Designing an antibody Fv against a stress-response A/B barrel protein

The chemical problem at this site was one of mixed charge. On this stress-response A/B barrel domain-containing protein from Gammaproteobacteria, lysines and arginines lay close to aspartates across a helix, a strand and a loop, so a charged side chain reaching for a partner could easily meet its own kind. All structures and binding outcomes here were predicted, with no affinity measurements behind them.

The target: MIKRISMWKLNDKSDAEEMKRALLSMKGQVACLLEIEVGINVSTHQSAYDVVFIGSFADDQALLEFESDEFHKGVGNTISKLRDHRVVIEYAC

The starting Fv: VH: EVQLVESGGGLVQPGGSLRLSCAASGYTFTYYKIHWVRQAPGKGLEWIGGIDAYDDFEIFSPKFKGRFTISADTSKNTAYLQMNSLRAEDTAVYYCARKKPDIGFAYWGQGTLVTVSS VL: DIQMTQSPSSLSASVGDRVTITCRASSSSERSYFHWYQQKPGKAPKLLIYSASNLQSGVPSRFSGSRSGTDFTLTISSLQPEDFATYYCQQDNYKSLTFTFGQGTKVEIK

Predicted complex (target, then binder):
Amino acid sequence: MIKRISMWKLNDKSDAEEMKRALLSMKGQVACLLEIEVGINVSTHQSAYDVVFIGSFADDQALLEFESDEFHKGVGNTISKLRDHRVVIEYAC
Amino acid sequence: EVQLVESGGGLVQPGGSLRLSCAASGYTFTYYKIHWVRQAPGKGLEWIGGIDAYDDFEIFSPKFKGRFTISADTSKNTAYLQMNSLRAEDTAVYYCARKKPDIGFAYWGQGTLVTVSS
Amino acid sequence: DIQMTQSPSSLSASVGDRVTITCRASSSSERSYFHWYQQKPGKAPKLLIYSASNLQSGVPSRFSGSRSGTDFTLTISSLQPEDFATYYCQQDNYKSLTFTFGQGTKVEIK
């Protein structure tokens, strides 16, 4: 199993709910995405990001399927409009 | 350190085409958008557009939409500005630039000169 | 589509002078950040002030920025020899995803 954690800083922090809704819309629509959690930052820490995505995938093949999935690509366009900056980690578990 | 290096500038005839490159280093290329900004001789700065290389999402100033396209190659950490149907008024130094998170354009290349003349 | 109008287009000043540059946005927008850049001949622009009033790292404290409605002001409290340059304001409209620069203000030695 592989987990992907993505975090974004938004162009406009007030768009966090819109980004969360877009990310959660993948639940049940993207077969290779086994589990999904999306959070909005509550910290005042200067280093804090605005939105986090945590997704679970069976293996590297599932991640390749995720990258080409048309529903995910549509969500990705929405994320690109809203985000200023992005970071990601993927780890085996 | 973050570095952006433009290349591909030169002399081109009106009606011609040219592709500029912006080679990025010192950071993870898909984490940040790359933008193009130009400056005609003796004139001010003009934003052209940008790209999110993660999903090839382009955005343009309305002035340049249609004649210019922006692309990226994540295997080379390079963004491209394809310019078509070039005119004399497109003569400028072309910069690529990147934002610092929550801040403005903190990183710029040195620029590459494009001259459109007969 | 927002336009940024800077004034003056140029000014002459002496070392030690207080210099004020004004930028006006063509319309009020709650969905925009405003920045200031310095550019010296033959060099790329350098970010000075972000979000109207915040100093970028490494920028001397003699630079400051402020906002009143659609009017944005860059102030240099005591002009230094290295401050003779062209200054640009910029709007980052994060709703329309557009970036607009002012026409620039050239600061010259009197």
């Amino acid at each position: 199993m592989i987990k992907r954690i993505s975090m974004w800083k938004l162009n406009d922090k007030s768009d966090a709910e819109e980004m969360k809704r877009a990310l959660l819309s993948m639940k049940g629509q993207v077969a290779c995405l086994l589990e999904i959690e999306v959070g909005i930052n509550v910290s005042t820490h200067q280093s804090a990001y605005d939105v986090v995505f945590i997704g679970s995938f069976a293996d590297d093949q599932a991640l390749l399927e995720f990258e080409s999935d048309e529903f995910h690509k549509g969500v990705g366009n929405t994320i690109s409009k809203l985000r200023d900056h992005r970071v990601v980690i993927e780890y085996a578990c | 350190e973050v570095q952006l290096v433009e290349s591909g500038g030169g002399l081109v005839q009106p009606g011609g085409s040219l592709r500029l490159s912006c080679a990025a280093s010192g950071y993870t290329f898909t984490y940040y958008k790359i933008h193009w900004v130009r400056q005609a001789p003796g004139k001010g700065l003009e934003w052209i557009g940008g790209i999110d290389a993660y999903d090839d999402f382009e955005i343009f100033s309305p002035k340049f939409k249609g004649r210019f396209t922006i692309s990226a190659d994540t295997s080379k950490n390079t963004a491209y500005l394809q310019m078509n149907s070039l005119r004399a008024e497109d003569t400028a130094v072309y910069y690529c630039a990147r934002k610092k998170p929550d801040i403005g354009f903190a990183y710029w290349g040195q620029g590459t000169l494009v001259t459109v003349s007969s | 589509d927002i336009q940024m109008t800077q004034s003056p287009s140029s000014l002459s000043a002496s070392v030690g002078d207080r210099v004020t540059i004004t930028c006006r946005a063509s319309s009020s927008s709650e969905r925009s950040y405003f920045h200031w850049y310095q550019q010296k001949p033959g060099k790329a622009p350098k970010l000075l002030i972000y979000s109207a009033s915040n100093l970028q790292s490494g920028v001397p404290s003699r630079f400051s920025g402020s906002r009143s409605g659609t009017d944005f002001t860059l102030t240099i409290s005591s002009l230094q020899p290295e401050d003779f340059a062209t200054y640009y304001c910029q709007q980052d409209n994060y709703k329309s995803l557009t970036f607009t620069f002012g026409q620039g203000t050239k600061v010259e030695i009197k």

Numbering runs sequentially along each chain, without an antibody scheme. Antibody residues carry VH or VL, and unprefixed residues belong to the target. Each mutant was made from, and compared with, the parent sequence, meaning the best design up to that point.

1. The mutant combining VH Y54L, VH D102T and VL Y94Q showed greatly diminished predicted binding. It could not be placed reliably on the target. In the parent, VH Y54 hydrogen-bonded to R4 and E67, VH D102 formed salt bridges with K9 and K13, and VL Y94 lay against N11 and D12. With all three changed, no one mutation could be blamed.

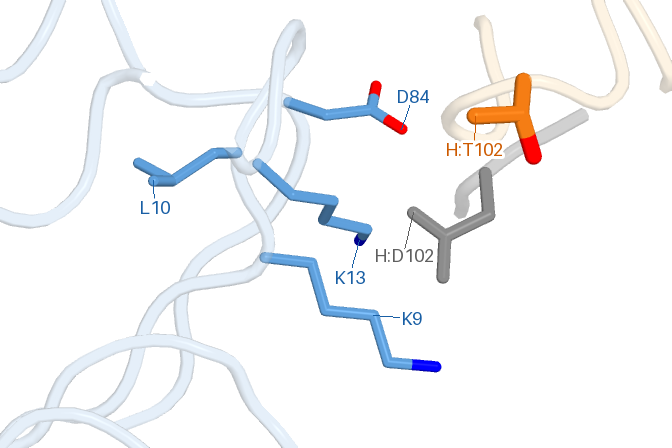
VH D102T overlaid on the parent's pose near K9, K13 and D84, with the old side chain gray, the new one orange and target residues blue. Each close-up shows one of several predicted models, with close polar atoms joined by dashes; some don't hold up in repeat predictions, and the text doesn't count them.

2. VH Y32M sharply weakened predicted binding. This CDR-H1 tyrosine had rested against H85, and with methionine no dependable complex emerged. A flexible chain was probably a poor substitute for a flat ring beside the histidine.

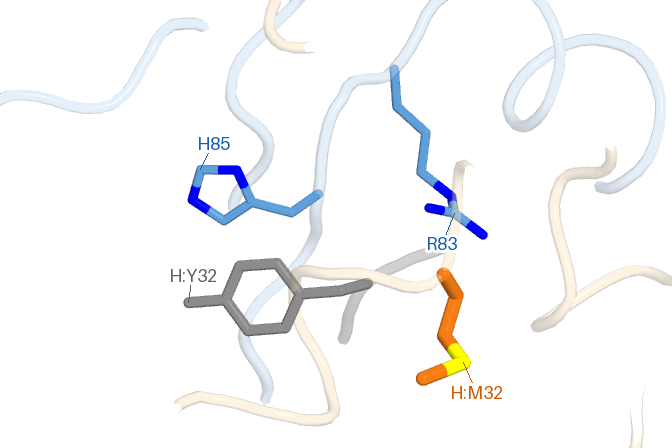
VH Y32M beside target R83 and H85.

3. With VH K99P, the modelled interface was far worse than the parent's. The CDR-H3 lysine had formed a salt bridge with D84, and the mutant's position on the target was uncertain. Proline removes the charge and constrains the backbone, and either could have mattered.

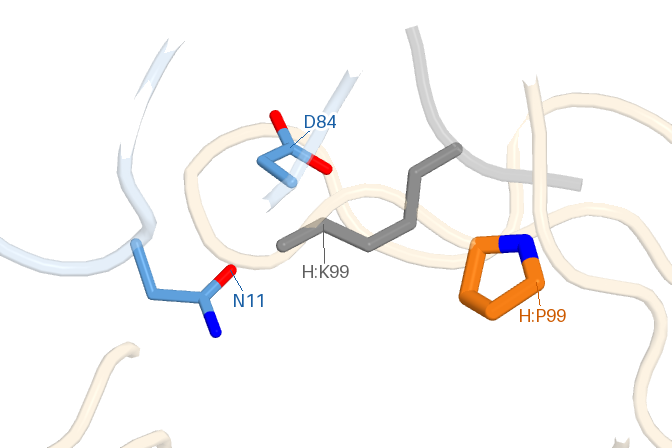
VH K99P with target N11 and D84.

4. The outcome of VL Y94K was essentially no change in predicted binding. Like tyrosine, lysine in this CDR-L3 position lay against N11 and D12. It added a hydrogen bond to the N11 backbone while VL Y33 lost one. The ring appeared dispensable, but the parent sequence stayed as it was.

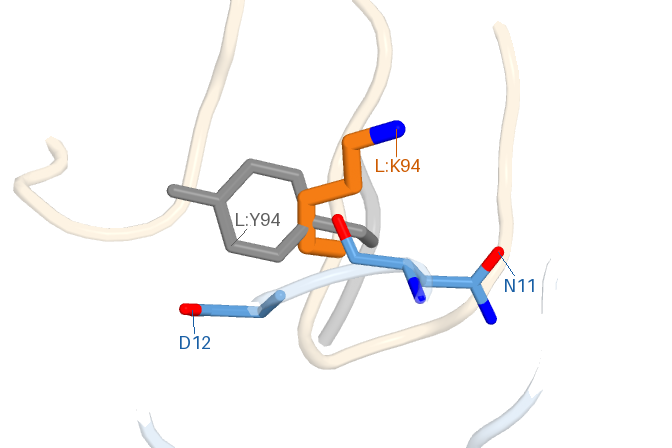
VL Y94K next to target N11 and D12.

5. Mutant VL R31Y had diminished predicted binding. The CDR-L1 arginine had paired with both D12 and D15, whereas tyrosine only grazed D12. VL K95 took over both salt bridges, and VL Y33 lost its bond to N11. The acidic loop seemed to prefer a cation at VL position 31, even with a substitute nearby.

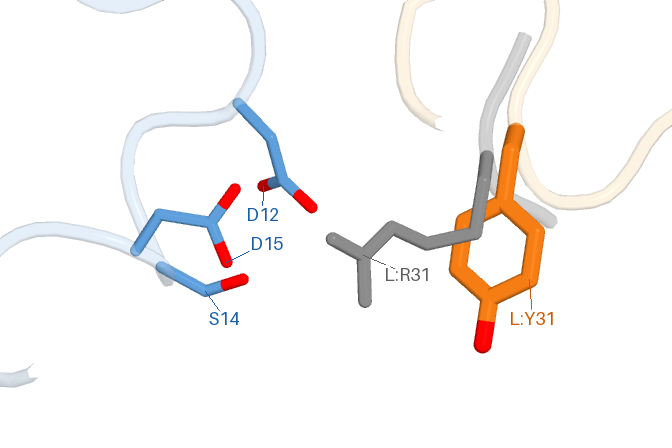
VL R31Y and target residues D12, S14 and D15.

6. VH D55Q strengthened predicted binding. In CDR-H2, aspartate had made a hydrogen bond to S80. Glutamine, longer and able to donate as well as accept, bonded to N77 and the K73 backbone and settled against G76 and S80. VH Y54 also gained a bond to R86. The wider hold on the helix plausibly explained the gain, and this mutant became the parent sequence.

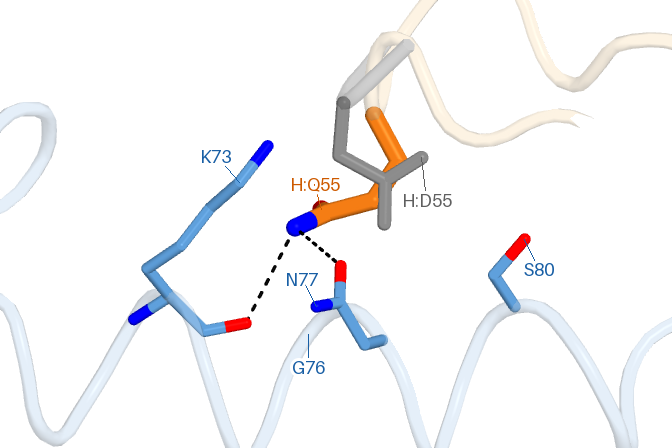
VH D55Q alongside target K73, G76, N77 and S80.

7. With VH K100D, VH D102E and VL E30S together, the modelled interface was better than the parent's. VH E102 kept the K13 salt bridge and the backbone bond to D84, but no longer sat near the like charge of D50. VH position 100 still only brushed D84, and VL position 30 still had no stable contact. Elsewhere, VH K99 regained its bridge to D84 and VL R31 lost its bridge to D15. Reduced repulsion may have helped, though no mutation was tested alone. All three were carried forward.

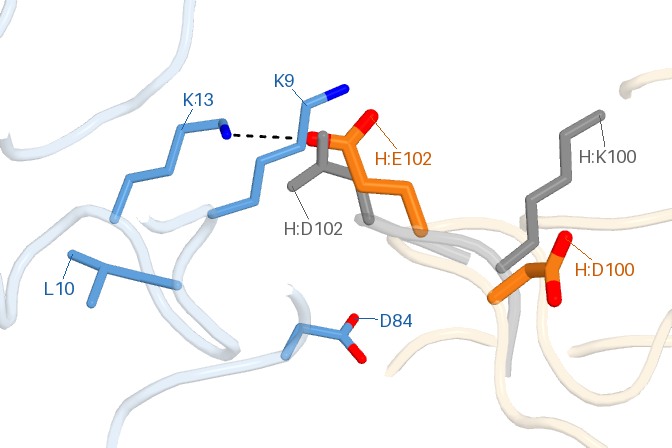
VH D102E and VH K100D near target K9, K13 and D84.

8. The outcome of VH Y32S, VH K33Y and VL Y94H was a large loss in predicted binding. No trustworthy arrangement was found. VH K33 had donated hydrogen bonds to the backbone of S80 and R83, which tyrosine might not reproduce. The ring against H85 was gone too, and the residue facing N11 and D12 had changed, so the causes could not be separated.

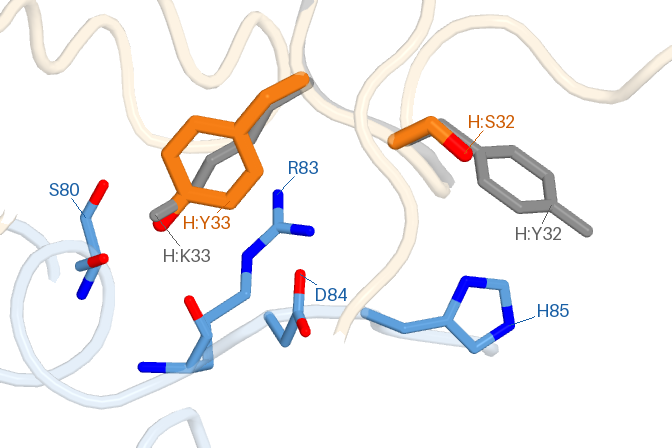
VH K33Y and VH Y32S overlaid on the parent's pose near target S80, R83, D84 and H85.

9. The mutant carrying VH D52L, VH Y54D and VH D100W showed diminished predicted binding. Leucine touched S80 and R83 but gave up the aspartate's hydrogen bond and salt bridge to them. VH D54 paired with R83 and R86, and VH W100 lay against K9, Y49 and H85. Meanwhile, VH K33 left the S80 and R83 backbone for N11 and D84, and VH Y31 lost its bond to R83. The new contacts apparently did not repay the disruption.

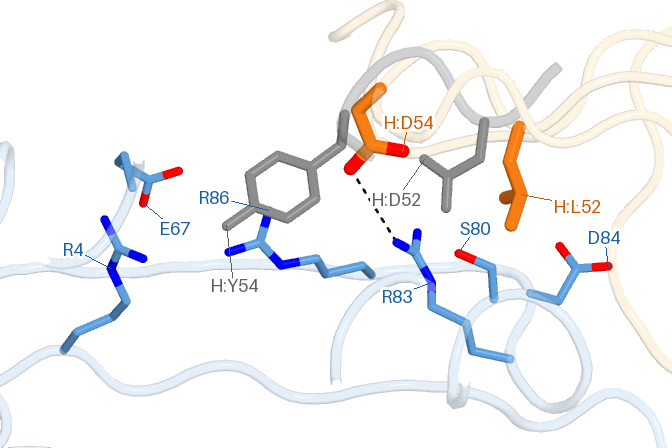
VH D52L and VH Y54D with target S80, R83, D84 and R86.

10. VH Y54H left predicted binding about unchanged. Histidine both hydrogen-bonded to R86 and rested against it, just as tyrosine had, suggesting that either polar ring could serve this arginine. The parent sequence kept its tyrosine.

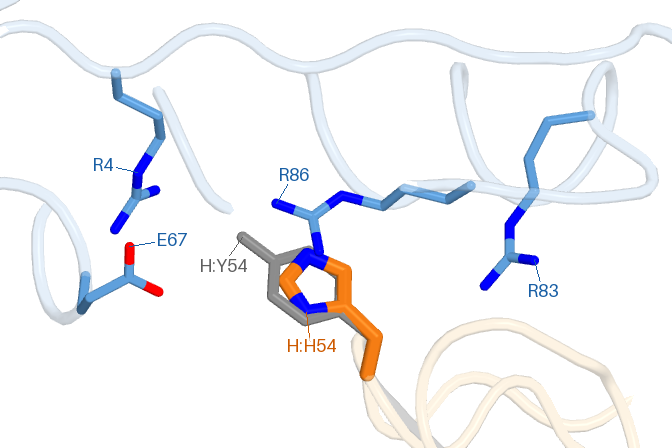
VH Y54H near target R4, E67, R83 and R86.

11. With VH D52G, VH Y54N and VH P101A, the modelled interface was far worse than the parent's. The placement of the Fv became unreliable. The mutations removed the carboxylate facing S80 and R83, the ring on R86, and the proline nestled against K9, D84 and H85. Any of these losses might have contributed.

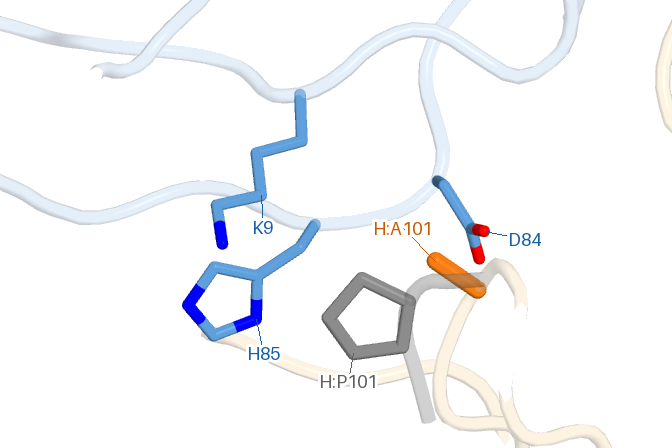
VH P101A overlaid on the parent's pose near target K9, D84 and H85.

12. The outcome of VH Y31M was a large drop in predicted binding. Methionine still touched H85 and V87 and kept backbone bonds to R83 and R86. However, it lost the tyrosine's packing against R86 and its hydrogen bonds involving H85 and V88, and a new bond from VH Y32 to H85 did not compensate. The broad ring seemed to seat CDR-H1 along this strand.

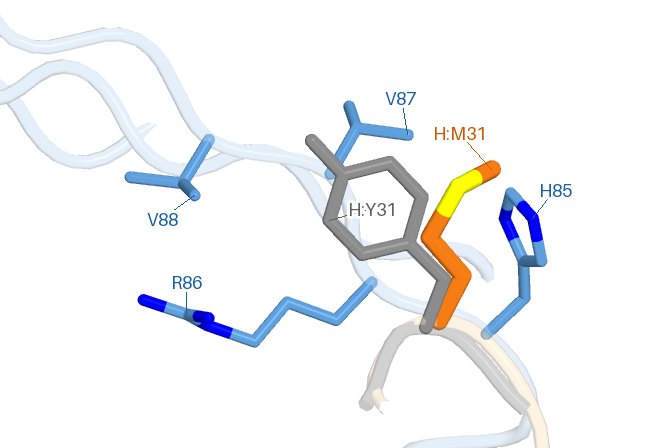
VH Y31M along target H85, R86, V87 and V88.

13. Mutant VL N93D had enhanced predicted binding. Neither asparagine nor aspartate made a lasting target contact from this CDR-L3 position. Nearby, VL R31 switched its salt bridge from D12 to D15, VL Y33 gained a hydrogen bond to D12, and VL Y94 drew away from D12. The effect may have been indirect, but these exchanges did not clearly explain it. This mutant became the parent sequence.

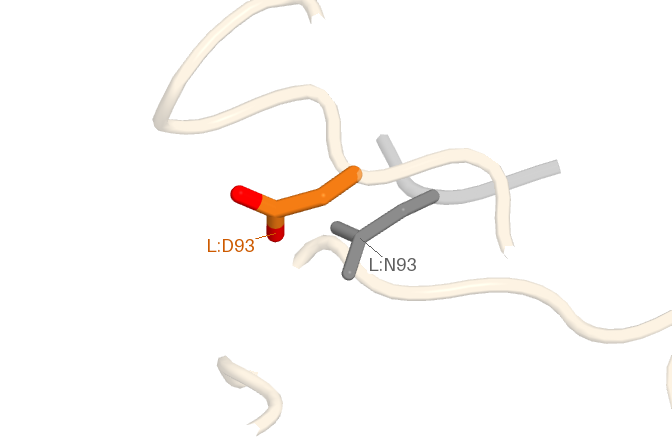
VL N93D, with no target residue close enough to be drawn.

14. VH T30N, VH Y32S and VL Y94V together greatly weakened predicted binding. No convincing complex was obtained. VH T30 had hardly reached R83, and VL Y94 had rested on N11. Loss of the VH Y32 ring from H85 was a reasonable suspect, given mutant 2, although this combination could not prove it.

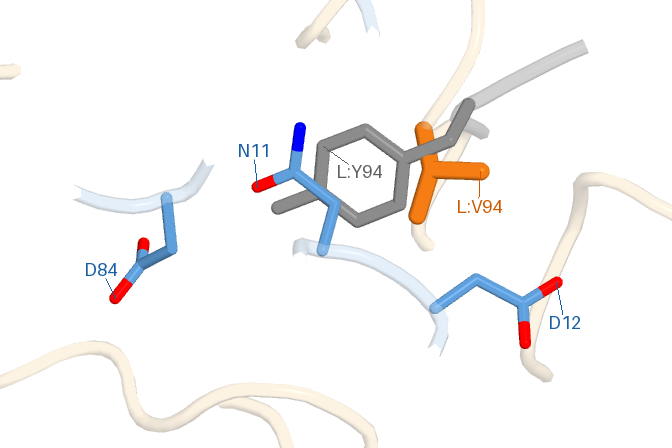
VL Y94V with target N11, D12 and D84.

15. With VH D52T, the modelled interface was far worse than the parent's. The aspartate had hydrogen-bonded to S80 and paired with R83, and without it the Fv had no well-defined position. Threonine can make hydrogen bonds but has no charge, so the salt bridge probably mattered, consistent with the poorer results of mutants 9 and 11.

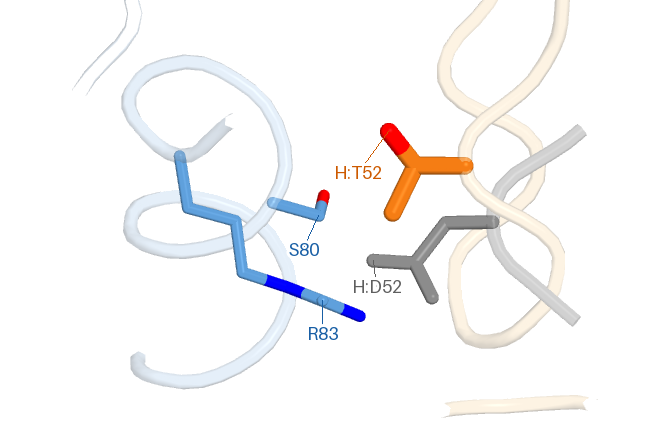
VH D52T facing target S80 and R83.

16. The outcome of VH Y31A, VH D52L and VL R31T was a severe loss in predicted binding. The complex could not be modelled with any certainty. Gone were the ring along H85 to V87, the charge facing R83, and the arginine contacting D12, S14 and D15. Each position had already proved sensitive alone, but their shares here were unknown.

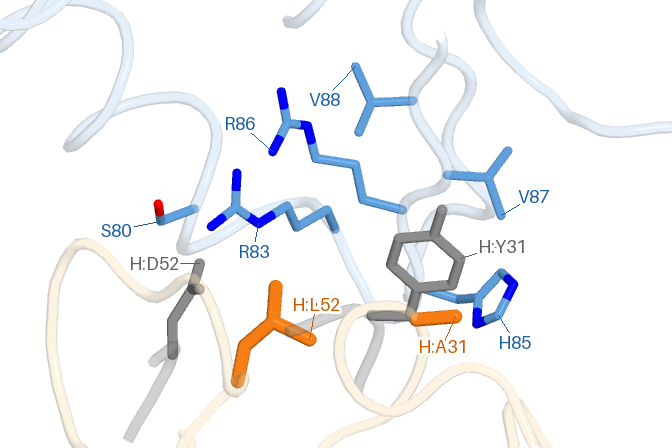
VH Y31A and VH D52L near target S80, R83 and H85 to V88.

17. Mutant VH Q55T had diminished predicted binding. Threonine hydrogen-bonded to S80, much as the original aspartate had, and lost glutamine's contacts with K73, G76 and N77. Both shorter residues thus fared worse, suggesting that reach along the helix was what counted.

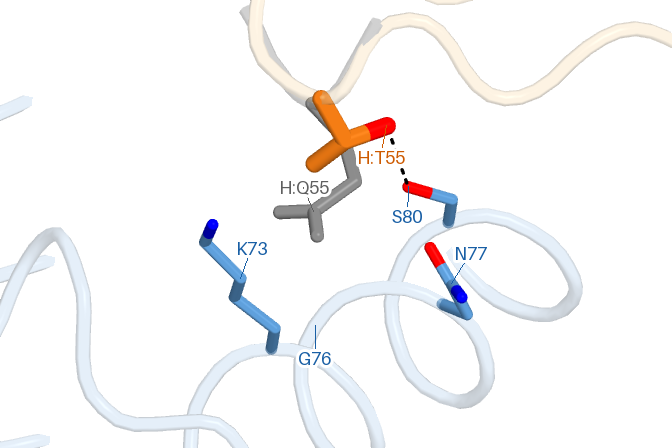
VH Q55T beside target K73, G76, N77 and S80.

18. VH P101Y markedly weakened predicted binding. Proline had fitted against K9, D84 and H85, and the mutant yielded no credible placement. Tyrosine may have been too bulky for that space, or CDR-H3 may have needed proline's rigidity.

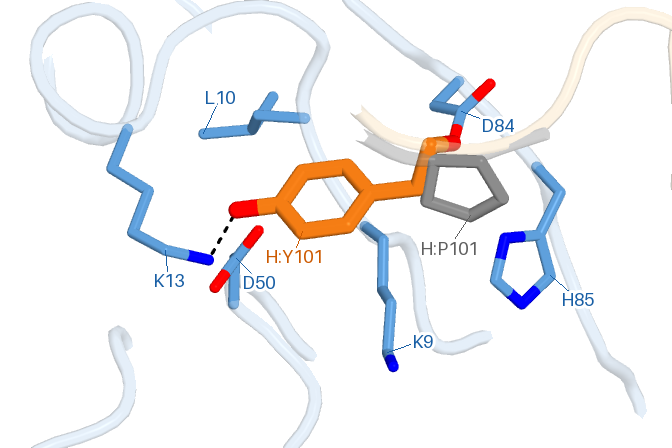
VH P101Y among target K9, K13, D50, D84 and H85.

The best design was mutant 13, carrying VH D55Q, VH K100D, VH D102E, VL E30S and VL N93D. Its interface was modelled with confidence, and its predicted binding was far better than that of the starting Fv.

The final sequence: VH: EVQLVESGGGLVQPGGSLRLSCAASGYTFTYYKIHWVRQAPGKGLEWIGGIDAYQDFEIFSPKFKGRFTISADTSKNTAYLQMNSLRAEDTAVYYCARKDPEIGFAYWGQGTLVTVSS VL: DIQMTQSPSSLSASVGDRVTITCRASSSSSRSYFHWYQQKPGKAPKLLIYSASNLQSGVPSRFSGSRSGTDFTLTISSLQPEDFATYYCQQDDYKSLTFTFGQGTKVEIK

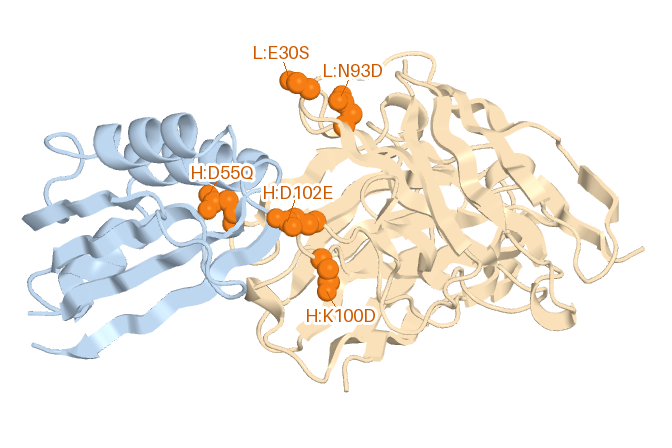
The final complex, with the target pale blue, the Fv pale orange and side chains differing from the start as orange spheres.

So what did this target want? Along H85 to V87, the predictions favored tyrosines at VH 31 and 32, with a compact proline at VH 101 and either tyrosine or histidine at VH 54 against R86. On the helix, they favored a long, neutral amide at VH 55. They also favored matched charges: VH D52 for R83, VH K99 for D84 and VL R31 for the D12 to D15 loop. VH E102 against K13 and VH K33 against the S80 and R83 backbone belonged to the best design but were never tested singly. VL 94 tolerated lysine, and aspartate was preferred at VL 93 despite making no steady contact.

The changes to avoid, by these predictions, were replacing the CDR-H1 rings with flexible chains, removing those matched charges, shortening VH 55 and putting a bulky ring at VH 101.